# Substitutions in a nanobody designed against a PadR family regulator

Target, a PadR family transcriptional regulator from Bacillota: MDQEMMKGSIDLILLSLIAQRDAYGYEIIKVLKELSNDTYEMSEGTLYAALKRLEKKGWVESYWQGTEGGRRKYYRLTDEGGVALENKQENWEWMNALVRKSSEGLT

Starting nanobody, numbered sequentially along the chain: QVQLQESGGGLVQPGGSLRLSCAASGSISDILRMGWYRQPPGKQREWVATINSAGLIYYADSVKGRFAISRDNAKNTVYLQMNDLKPEDTAVYYCNARKGAKDSWGQGTQVTVSS

Computed backbone of the complex, before any changes:
Amino acid sequence: MDQEMMKGSIDLILLSLIAQRDAYGYEIIKVLKELSNDTYEMSEGTLYAALKRLEKKGWVESYWQGTEGGRRKYYRLTDEGGVALENKQENWEWMNALVRKSSEGLT
Amino acid sequence: QVQLQESGGGLVQPGGSLRLSCAASGSISDILRMGWYRQPPGKQREWVATINSAGLIYYADSVKGRFAISRDNAKNTVYLQMNDLKPEDTAVYYCNARKGAKDSWGQGTQVTVSS
């Protein structure tokens, strides 16, 4: 997995995962590794820096939930985060189309 | 707009079972996912279970193996089968759906598990 490309898409990827359901940090790392067929393993430092950034922007919020082994900090998508996700998905689709058109030449 | 109506809450003894229902109506095309949250007394609302448009199912660790979410597409209804209920499961249970950028919520149904 190209790590520089992953850095550029971290916010889109995290918002996409959290939009499906609330999630906690370790679960996110595990799911990303599985979805990438074990080609990408996000470090805890990278993850929590990104989550802090998303929370500061108001795109996710956190809460504590009890478990058998203690408490976990879950993240949920806010309505503002939902709007941000849609905008990022549109930009990603636009970029993908531009790359394709550039490979076909100027049309 | 998605409108959600829950039913099936009640009072039950520890170890008992309840089945919650959530009927969706209104603009229900292209719902990304539906699920259940709960708010225990004096606590924040917390996630319980989700079923997404592809049929993938997720549970919070606290309910895995005891709760089962399912969907009847013909009725646009999502169910939560709650087994082996414990006093800590006492909460108002809310149905939730996401369509586009916005969540919709039901009114909530009370579940009380008392010994």

The target site comprised a helix end and loop (Ala19 to Tyr24), strands bearing Tyr63, Gln65, Arg72, Arg76 and Leu77, and a helix beginning near Asp79. The nanobody met it with its framework and all three CDR loops. All structures and binding effects below came from computational prediction, not from experiment. Each design was compared with the parent sequence, the best one up to that point.

## 1. Aspartate 103 to alanine

In CDR3, Asp103 formed a salt bridge with target Arg76 but lay near the like-charged target Asp79. The substitution gave a predicted gain in affinity and was carried forward. The Ala103 backbone hydrogen-bonded to target Asp79, and the binder's Arg45 gained a backbone hydrogen bond to target Arg76, which no longer lay close to binder Arg98. Relief of charge repulsion probably outweighed the lost salt bridge.

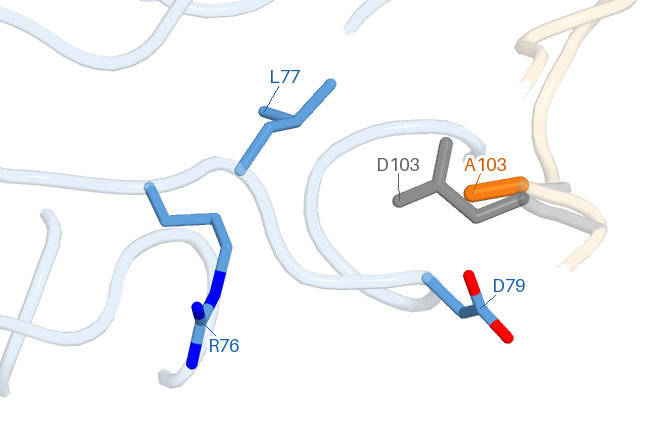
Aspartate 103 to alanine beside target Arg76, Leu77 and Asp79, with the old side chain gray, the new one orange and target residues blue. Here and below, any dashes link polar atoms that lie close in one sampled model; some don't hold up in repeat predictions, and the text doesn't count them.

## 2. Isoleucine 57 to glutamate

Ile57, in CDR2, had no consistent contact with the target. Predicted binding was essentially unaffected, and the parent sequence was retained. Glu57 also stayed out of the interface, which likely made its charge unimportant.

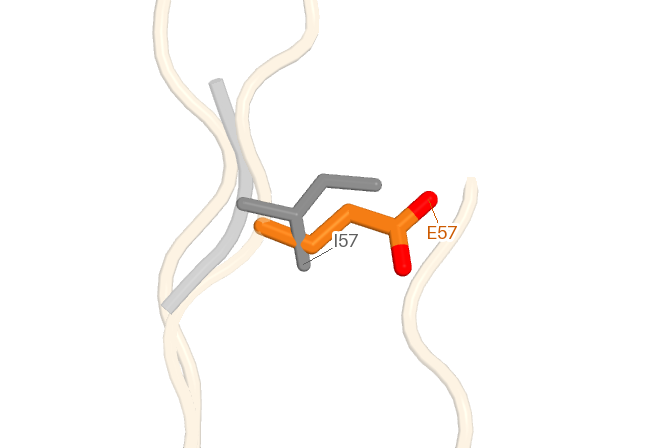
Isoleucine 57 to glutamate, with no target residue near enough to draw.

## 3. Threonine 50 to alanine

Thr50, in CDR2, rested against target Arg21. The design performed like the parent sequence in the prediction and was not kept. Ala50 only grazed target Gln20 and Arg21, suggesting that the threonine contact had contributed little.

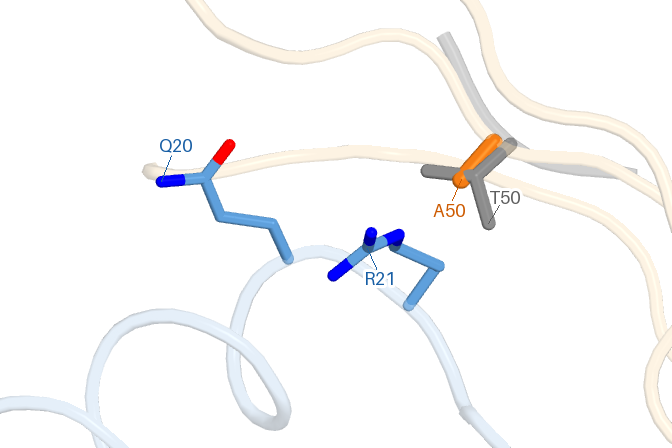
Threonine 50 to alanine near target Gln20 and Arg21.

## 4. Tyrosine 58 to phenylalanine and glycine 100 to phenylalanine

Tyr58, in CDR2, lay against target Arg21, while Gly100, in CDR3, scarcely reached target Glu86. The pair was expected to make binding no different and was not adopted. Phe58 preserved the arginine contact, and Phe100 covered target Leu85, Glu86 and Gln89. Binder Arg98 gained a salt bridge with target Asp79, but binder Ala101 lost its contacts with target Gly82 and Glu86. These gains and losses may have cancelled.

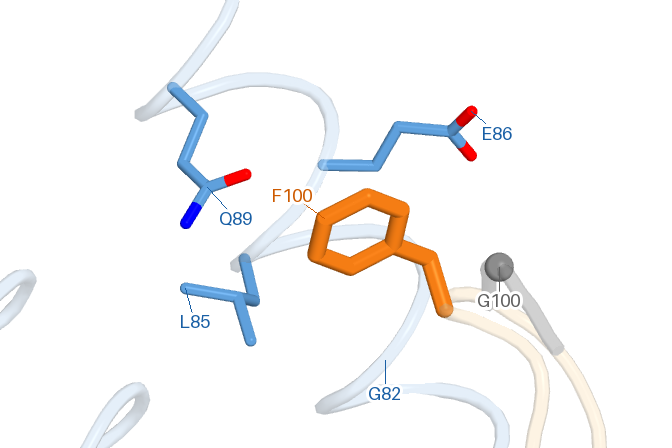
Glycine 100 to phenylalanine beside target Gly82, Leu85, Glu86 and Gln89.

## 5. Tyrosine 58 to phenylalanine

Made alone, this substitution removed only the hydroxyl from the ring contacting target Arg21. Computed affinity showed no appreciable change, and the parent sequence stood. Phe58 made the same contact, so the hydroxyl appeared dispensable.

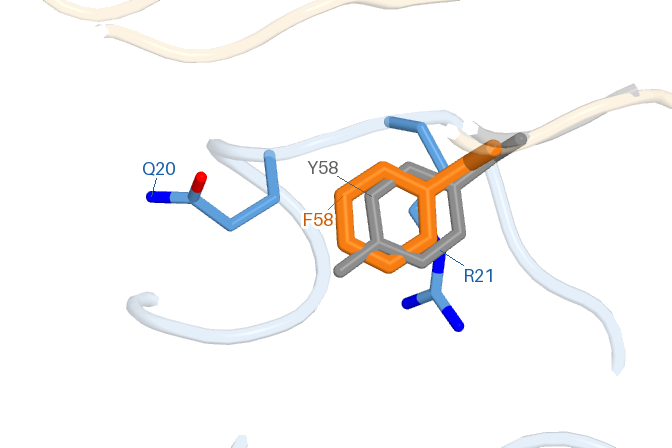
Tyrosine 58 to phenylalanine near target Gln20 and Arg21.

## 6. Tyrosine 58 to glutamate and alanine 101 to serine

Tyr58 contacted target Arg21. In CDR3, Ala101 lay against target Gly82, Val83 and Glu86, with a backbone hydrogen bond to the last. Under these substitutions, modelled binding was far worse, and both were dropped. Glu58 formed a salt bridge with target Arg21, and Ser101 added a hydrogen bond to target Glu86. However, the binder's Asn52 and Asp61 lost their hydrogen bonds to target Gln20 and Tyr24. The new polar contacts apparently did not compensate, though neither substitution could be blamed individually.

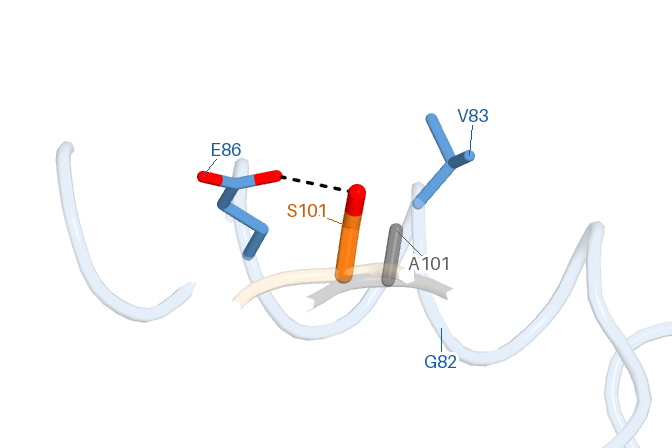
Alanine 101 to serine beside target Gly82, Val83 and Glu86.

## 7. Lysine 102 to aspartate

Lys102, in CDR3, leaned on target Asp79. The design was predicted to underperform the parent sequence by a wide margin and was discarded. No reliable binding arrangement emerged, plausibly because the substitution placed one carboxylate beside another.

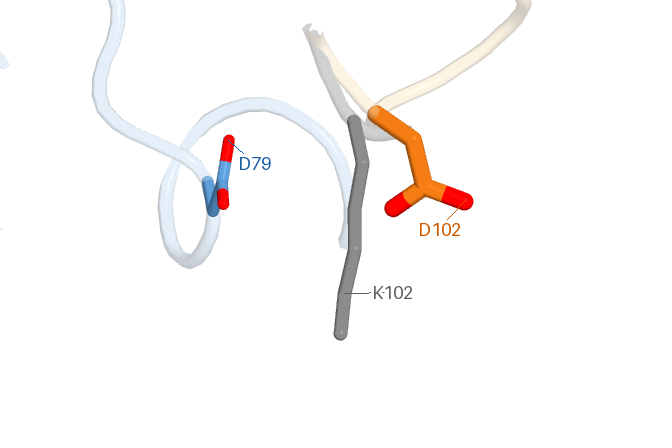
Lysine 102 to aspartate, overlaid on the parent's pose beside target Asp79.

## 8. Asparagine 52 to threonine

Asn52, in CDR2, hydrogen-bonded to target Gln20. Threonine was expected to leave binding about the same and was not kept. Thr52 hardly reached the glutamine, but binder Tyr58 formed a hydrogen bond to it instead, which may have offset the loss.

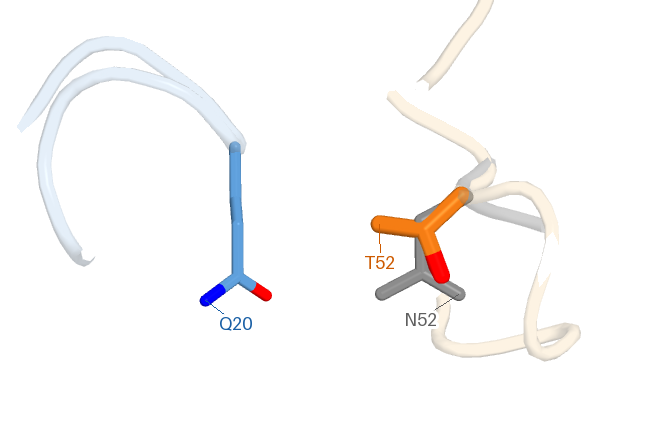
Asparagine 52 to threonine near target Gln20.

## 9. Tyrosine 58 to asparagine

The Tyr58 ring lay against target Arg21. The binder carrying asparagine showed a large predicted loss of affinity and was set aside. Its position on the target could not be modelled with confidence. Since phenylalanine had been tolerated, the likely cause was loss of the aromatic face, which suits the long side chain and flat, charged tip of arginine.

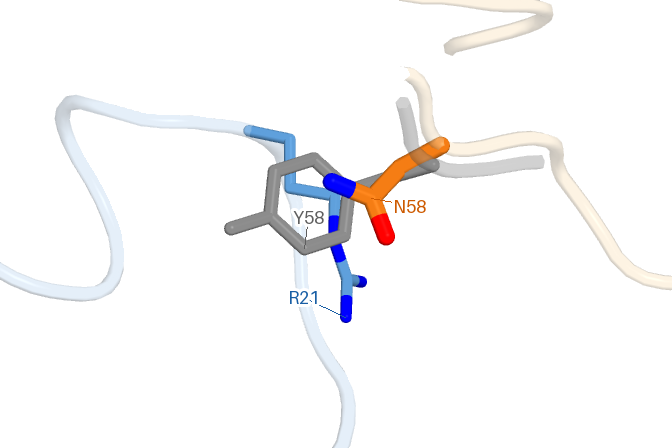
Tyrosine 58 to asparagine near target Arg21.

## 10. Leucine 56 to arginine and glycine 100 to phenylalanine

Leu56, in CDR2, had no persistent target contact, and Gly100 only brushed target Glu86. Predicted binding was better, and both substitutions entered the parent sequence. Arg56 remained outside the interface, while Phe100 lay across target Leu85, Glu86 and Gln89. Binder Arg98 gained a salt bridge with target Asp79 and binder Tyr58 reached target Gln20, although binder Ala101 lost contacts along the helix. Phe100 had made the same contacts in design 4 without benefit, so the contacts did not fully explain the gain, and neither substitution could be credited from this design alone.

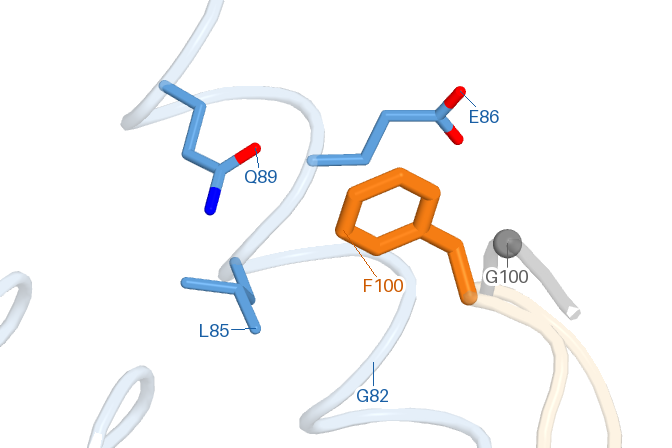
Glycine 100 to phenylalanine beside target Gly82, Leu85, Glu86 and Gln89.

## 11. Arginine 98 to methionine and phenylalanine 100 to arginine

In CDR3, Arg98 lay against target Leu77, hydrogen-bonded to its backbone and formed a salt bridge with target Asp79. Phe100 covered target Leu85, Glu86 and Gln89. The design fell far short of the parent sequence in the prediction and was not kept. Met98 made only slight contact with target Leu77, and Arg100 traded the ring's packing for a salt bridge with target Glu86. Either loss could have been responsible.

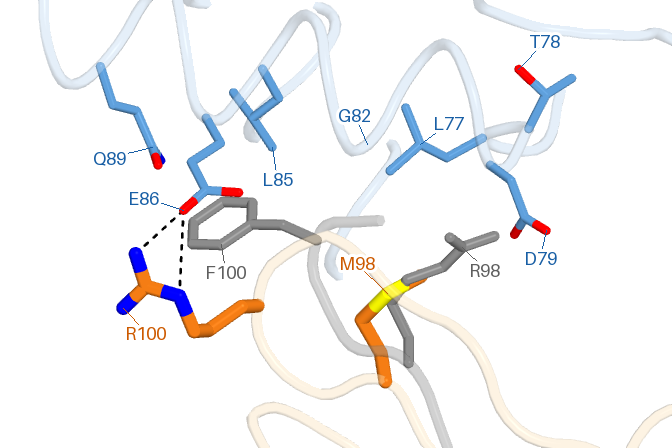
Arginine 98 to methionine and phenylalanine 100 to arginine near target Leu77, Asp79, Leu85, Glu86 and Gln89.

## 12. Phenylalanine 100 to glycine

This substitution removed the ring lying on target Leu85, Glu86 and Gln89 while leaving binder Arg56 in place. It was expected to make binding weaker, so Phe100 stayed. Gly100 scarcely met target Glu86, and binder Arg98 lost its salt bridge with target Asp79, although binder Ala101 returned to target Gly82 and Val83. Phe100 therefore contributed in this background, probably by covering the helix surface and perhaps by positioning binder Arg98.

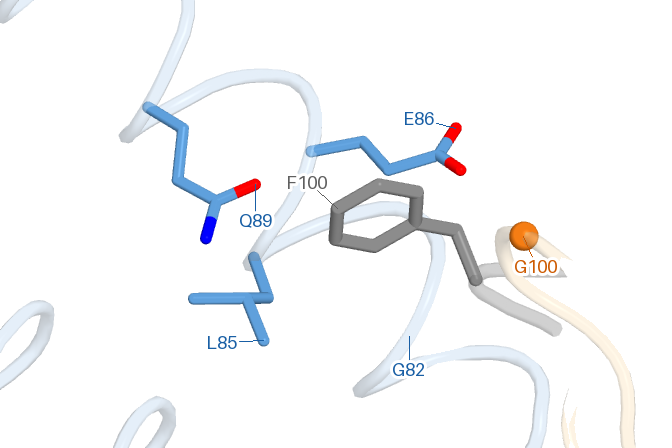
Phenylalanine 100 to glycine beside target Gly82, Leu85, Glu86 and Gln89.

## 13. Arginine 33 to lysine and arginine 98 to serine

Arg33, in CDR1, hydrogen-bonded to the backbone of target Ala19, and Arg98 engaged target Leu77 and Asp79. Computed affinity fell sharply, and the parent sequence was retained. The complex had no dependable pose. Lysine offers fewer hydrogen-bond donors than arginine, and serine lacks both its reach and its charge, but the two effects could not be separated.

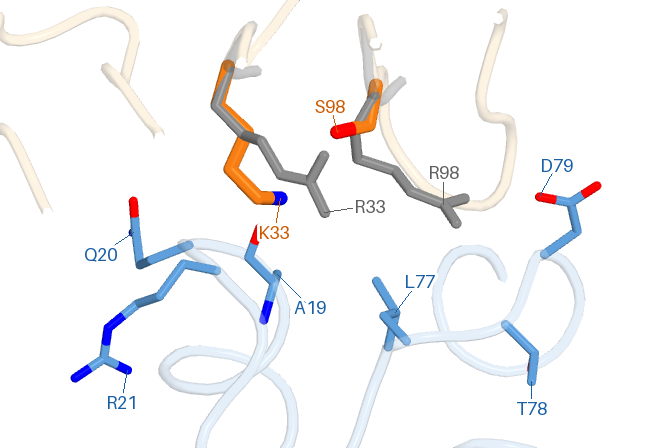
Arginine 33 to lysine and arginine 98 to serine, overlaid on the parent's pose near target Ala19, Gln20, Leu77 and Asp79.

## 14. Tyrosine 58 to phenylalanine

In the current parent sequence, Tyr58 contacted both Gln20 and Arg21 of the target. Modelled binding was largely unaffected, and the substitution was not adopted. Phe58 kept both contacts, and binder Thr50 gained a hydrogen bond to the backbone of target Gln20. The ring again seemed to matter more than its hydroxyl.

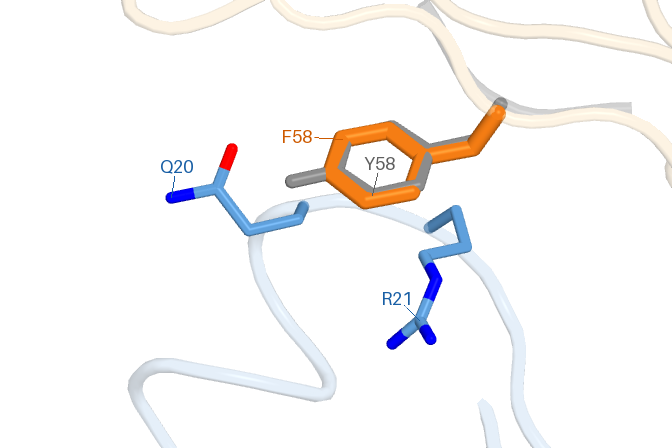
Tyrosine 58 to phenylalanine beside target Gln20 and Arg21.

## 15. Arginine 98 to phenylalanine

Arg98 linked the backbone of target Leu77 with the carboxylate of target Asp79. The design was predicted to perform far worse than the parent sequence and was discarded. No well-supported pose was obtained. This single substitution isolated the importance of Arg98, presumably because a nonpolar ring could supply neither the hydrogen bond nor the salt bridge.

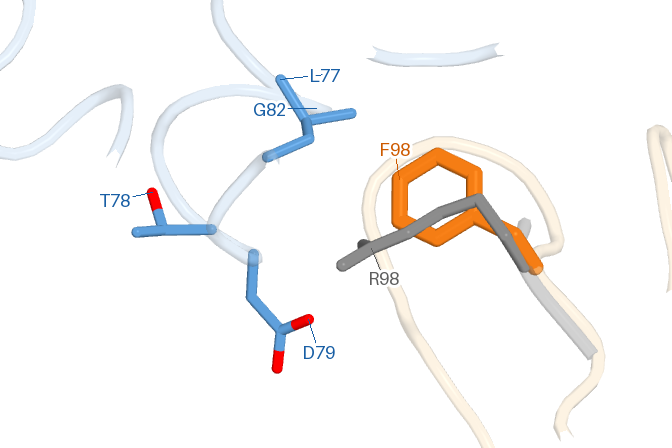
Arginine 98 to phenylalanine, overlaid on the parent's pose near target Leu77, Thr78, Asp79 and Gly82.

## 16. Tyrosine 58 to asparagine

Tyr58 rested on target Gln20 and Arg21, in a binder that now carried Arg56 and Phe100. Asparagine was expected to make binding much weaker and was not kept. As in design 9, the binder could not be placed reliably, suggesting that the improved parent still depended on the ring.

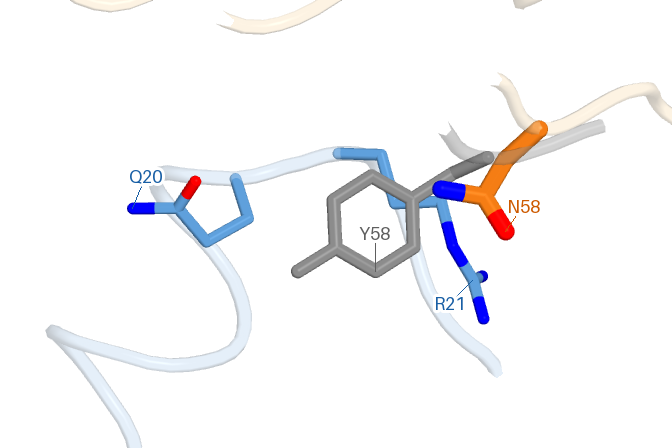
Tyrosine 58 to asparagine near target Gln20 and Arg21.

## 17. Tyrosine 58 to aspartate

This substitution replaced the ring against target Gln20 and Arg21 with a short acidic side chain. The binder showed a large predicted loss of affinity, and the parent sequence stood. Asp58 formed a salt bridge with target Arg21 but no longer packed against target Gln20. Consistent with the glutamate in design 6, an opposite charge appeared to be a poor replacement for a broad aromatic surface.

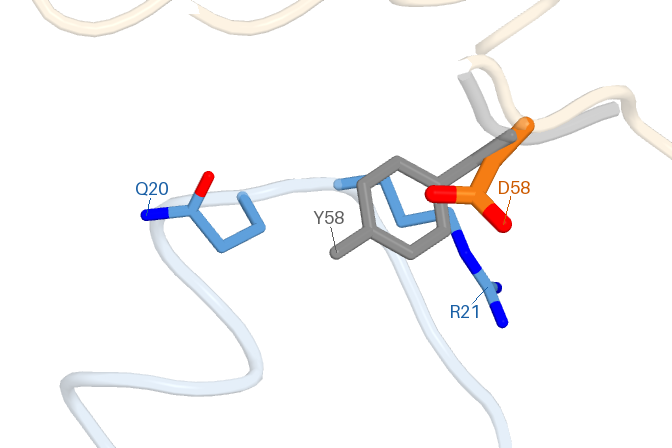
Tyrosine 58 to aspartate beside target Gln20 and Arg21.

## 18. Arginine 98 to histidine and lysine 102 to tyrosine

Arg98 engaged target Leu77 and Asp79, while Lys102 now only grazed the latter. Under these substitutions, predicted binding was far worse, and both were dropped. The pose was left uncertain. Histidine is shorter than arginine and mostly uncharged, so the pair probably stripped two positive charges from around target Asp79, though their separate effects were unknown.

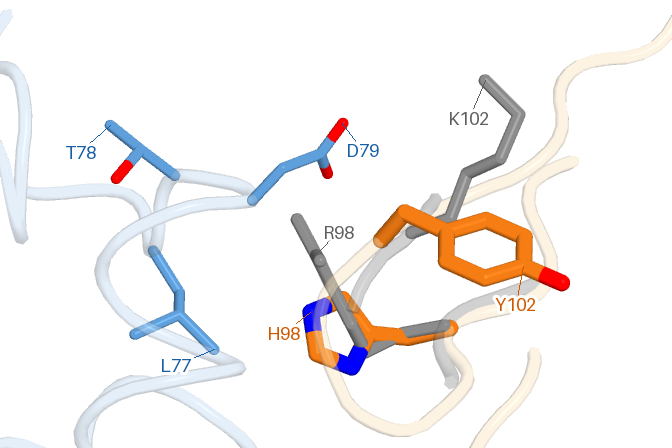
Arginine 98 to histidine and lysine 102 to tyrosine, overlaid on the parent's pose near target Leu77, Thr78 and Asp79.

## 19. Alanine 103 to arginine

Ala103 hydrogen-bonded through its backbone to target Asp79. The design greatly underperformed the parent sequence in the prediction and was not kept. Arg103 preserved that bond and added a salt bridge with target Asp79, but lay close to target Arg76. This mirrored the original aspartate: either charge attracted one target neighbor and likely repelled the other, a conflict that alanine avoided.

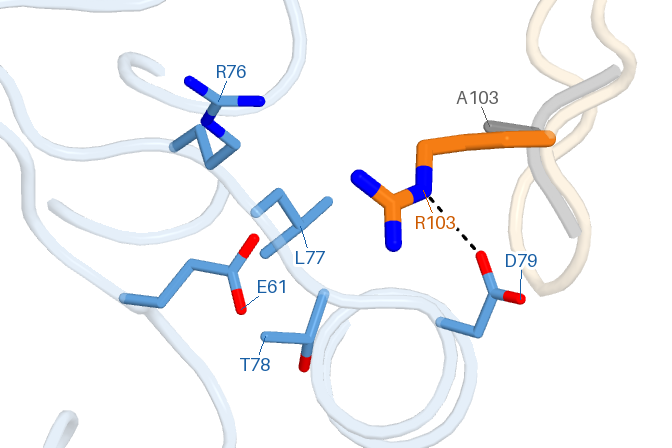
Alanine 103 to arginine near target Glu61, Arg76, Leu77 and Asp79.

## Final design and requirements of the site

Design 10 was the best overall, combining aspartate 103 to alanine, leucine 56 to arginine and glycine 100 to phenylalanine. It was predicted to bind far better than the starting nanobody, with moderate confidence in the modelled interface.

Final sequence: QVQLQESGGGLVQPGGSLRLSCAASGSISDILRMGWYRQPPGKQREWVATINSAGRIYYADSVKGRFAISRDNAKNTVYLQMNDLKPEDTAVYYCNARKFAKASWGQGTQVTVSS

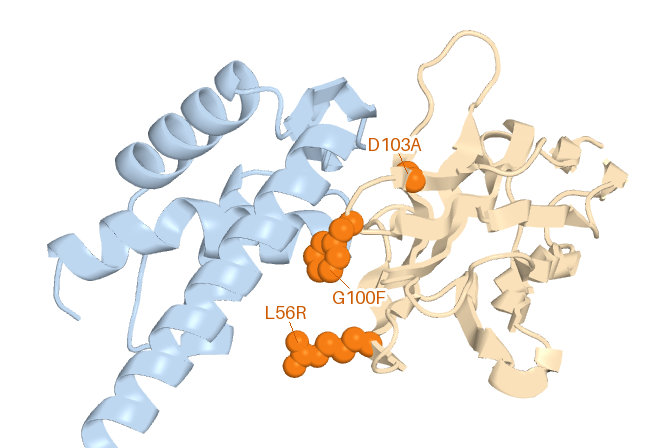
The final complex, with the target pale blue, the binder pale orange and side chains that differ from the start as orange spheres.

The predictions favored an aromatic residue, tyrosine or phenylalanine, at binder position 58 against target Gln20 and Arg21, and arginine at 98 to engage target Leu77 and Asp79. They also favored a small, neutral residue at 103, between target Arg76 and Asp79. Phenylalanine at 100, over target Leu85, Glu86 and Gln89, helped when Arg56 was present, although that arginine had no evident interface role.

The binder's Arg33 and its framework residues Tyr37, Arg45, Glu46, Trp47 and Asp61 supplied further contacts but were never varied individually. Positions 50, 52 and 57 tolerated the substitutions tried.

The predictions disfavored replacing Arg98, putting a small polar or acidic residue at 58, an aspartate at 102, or either charge at 103. At this site, a new salt bridge was not enough to improve predicted binding when it cost aromatic packing or brought like charges together.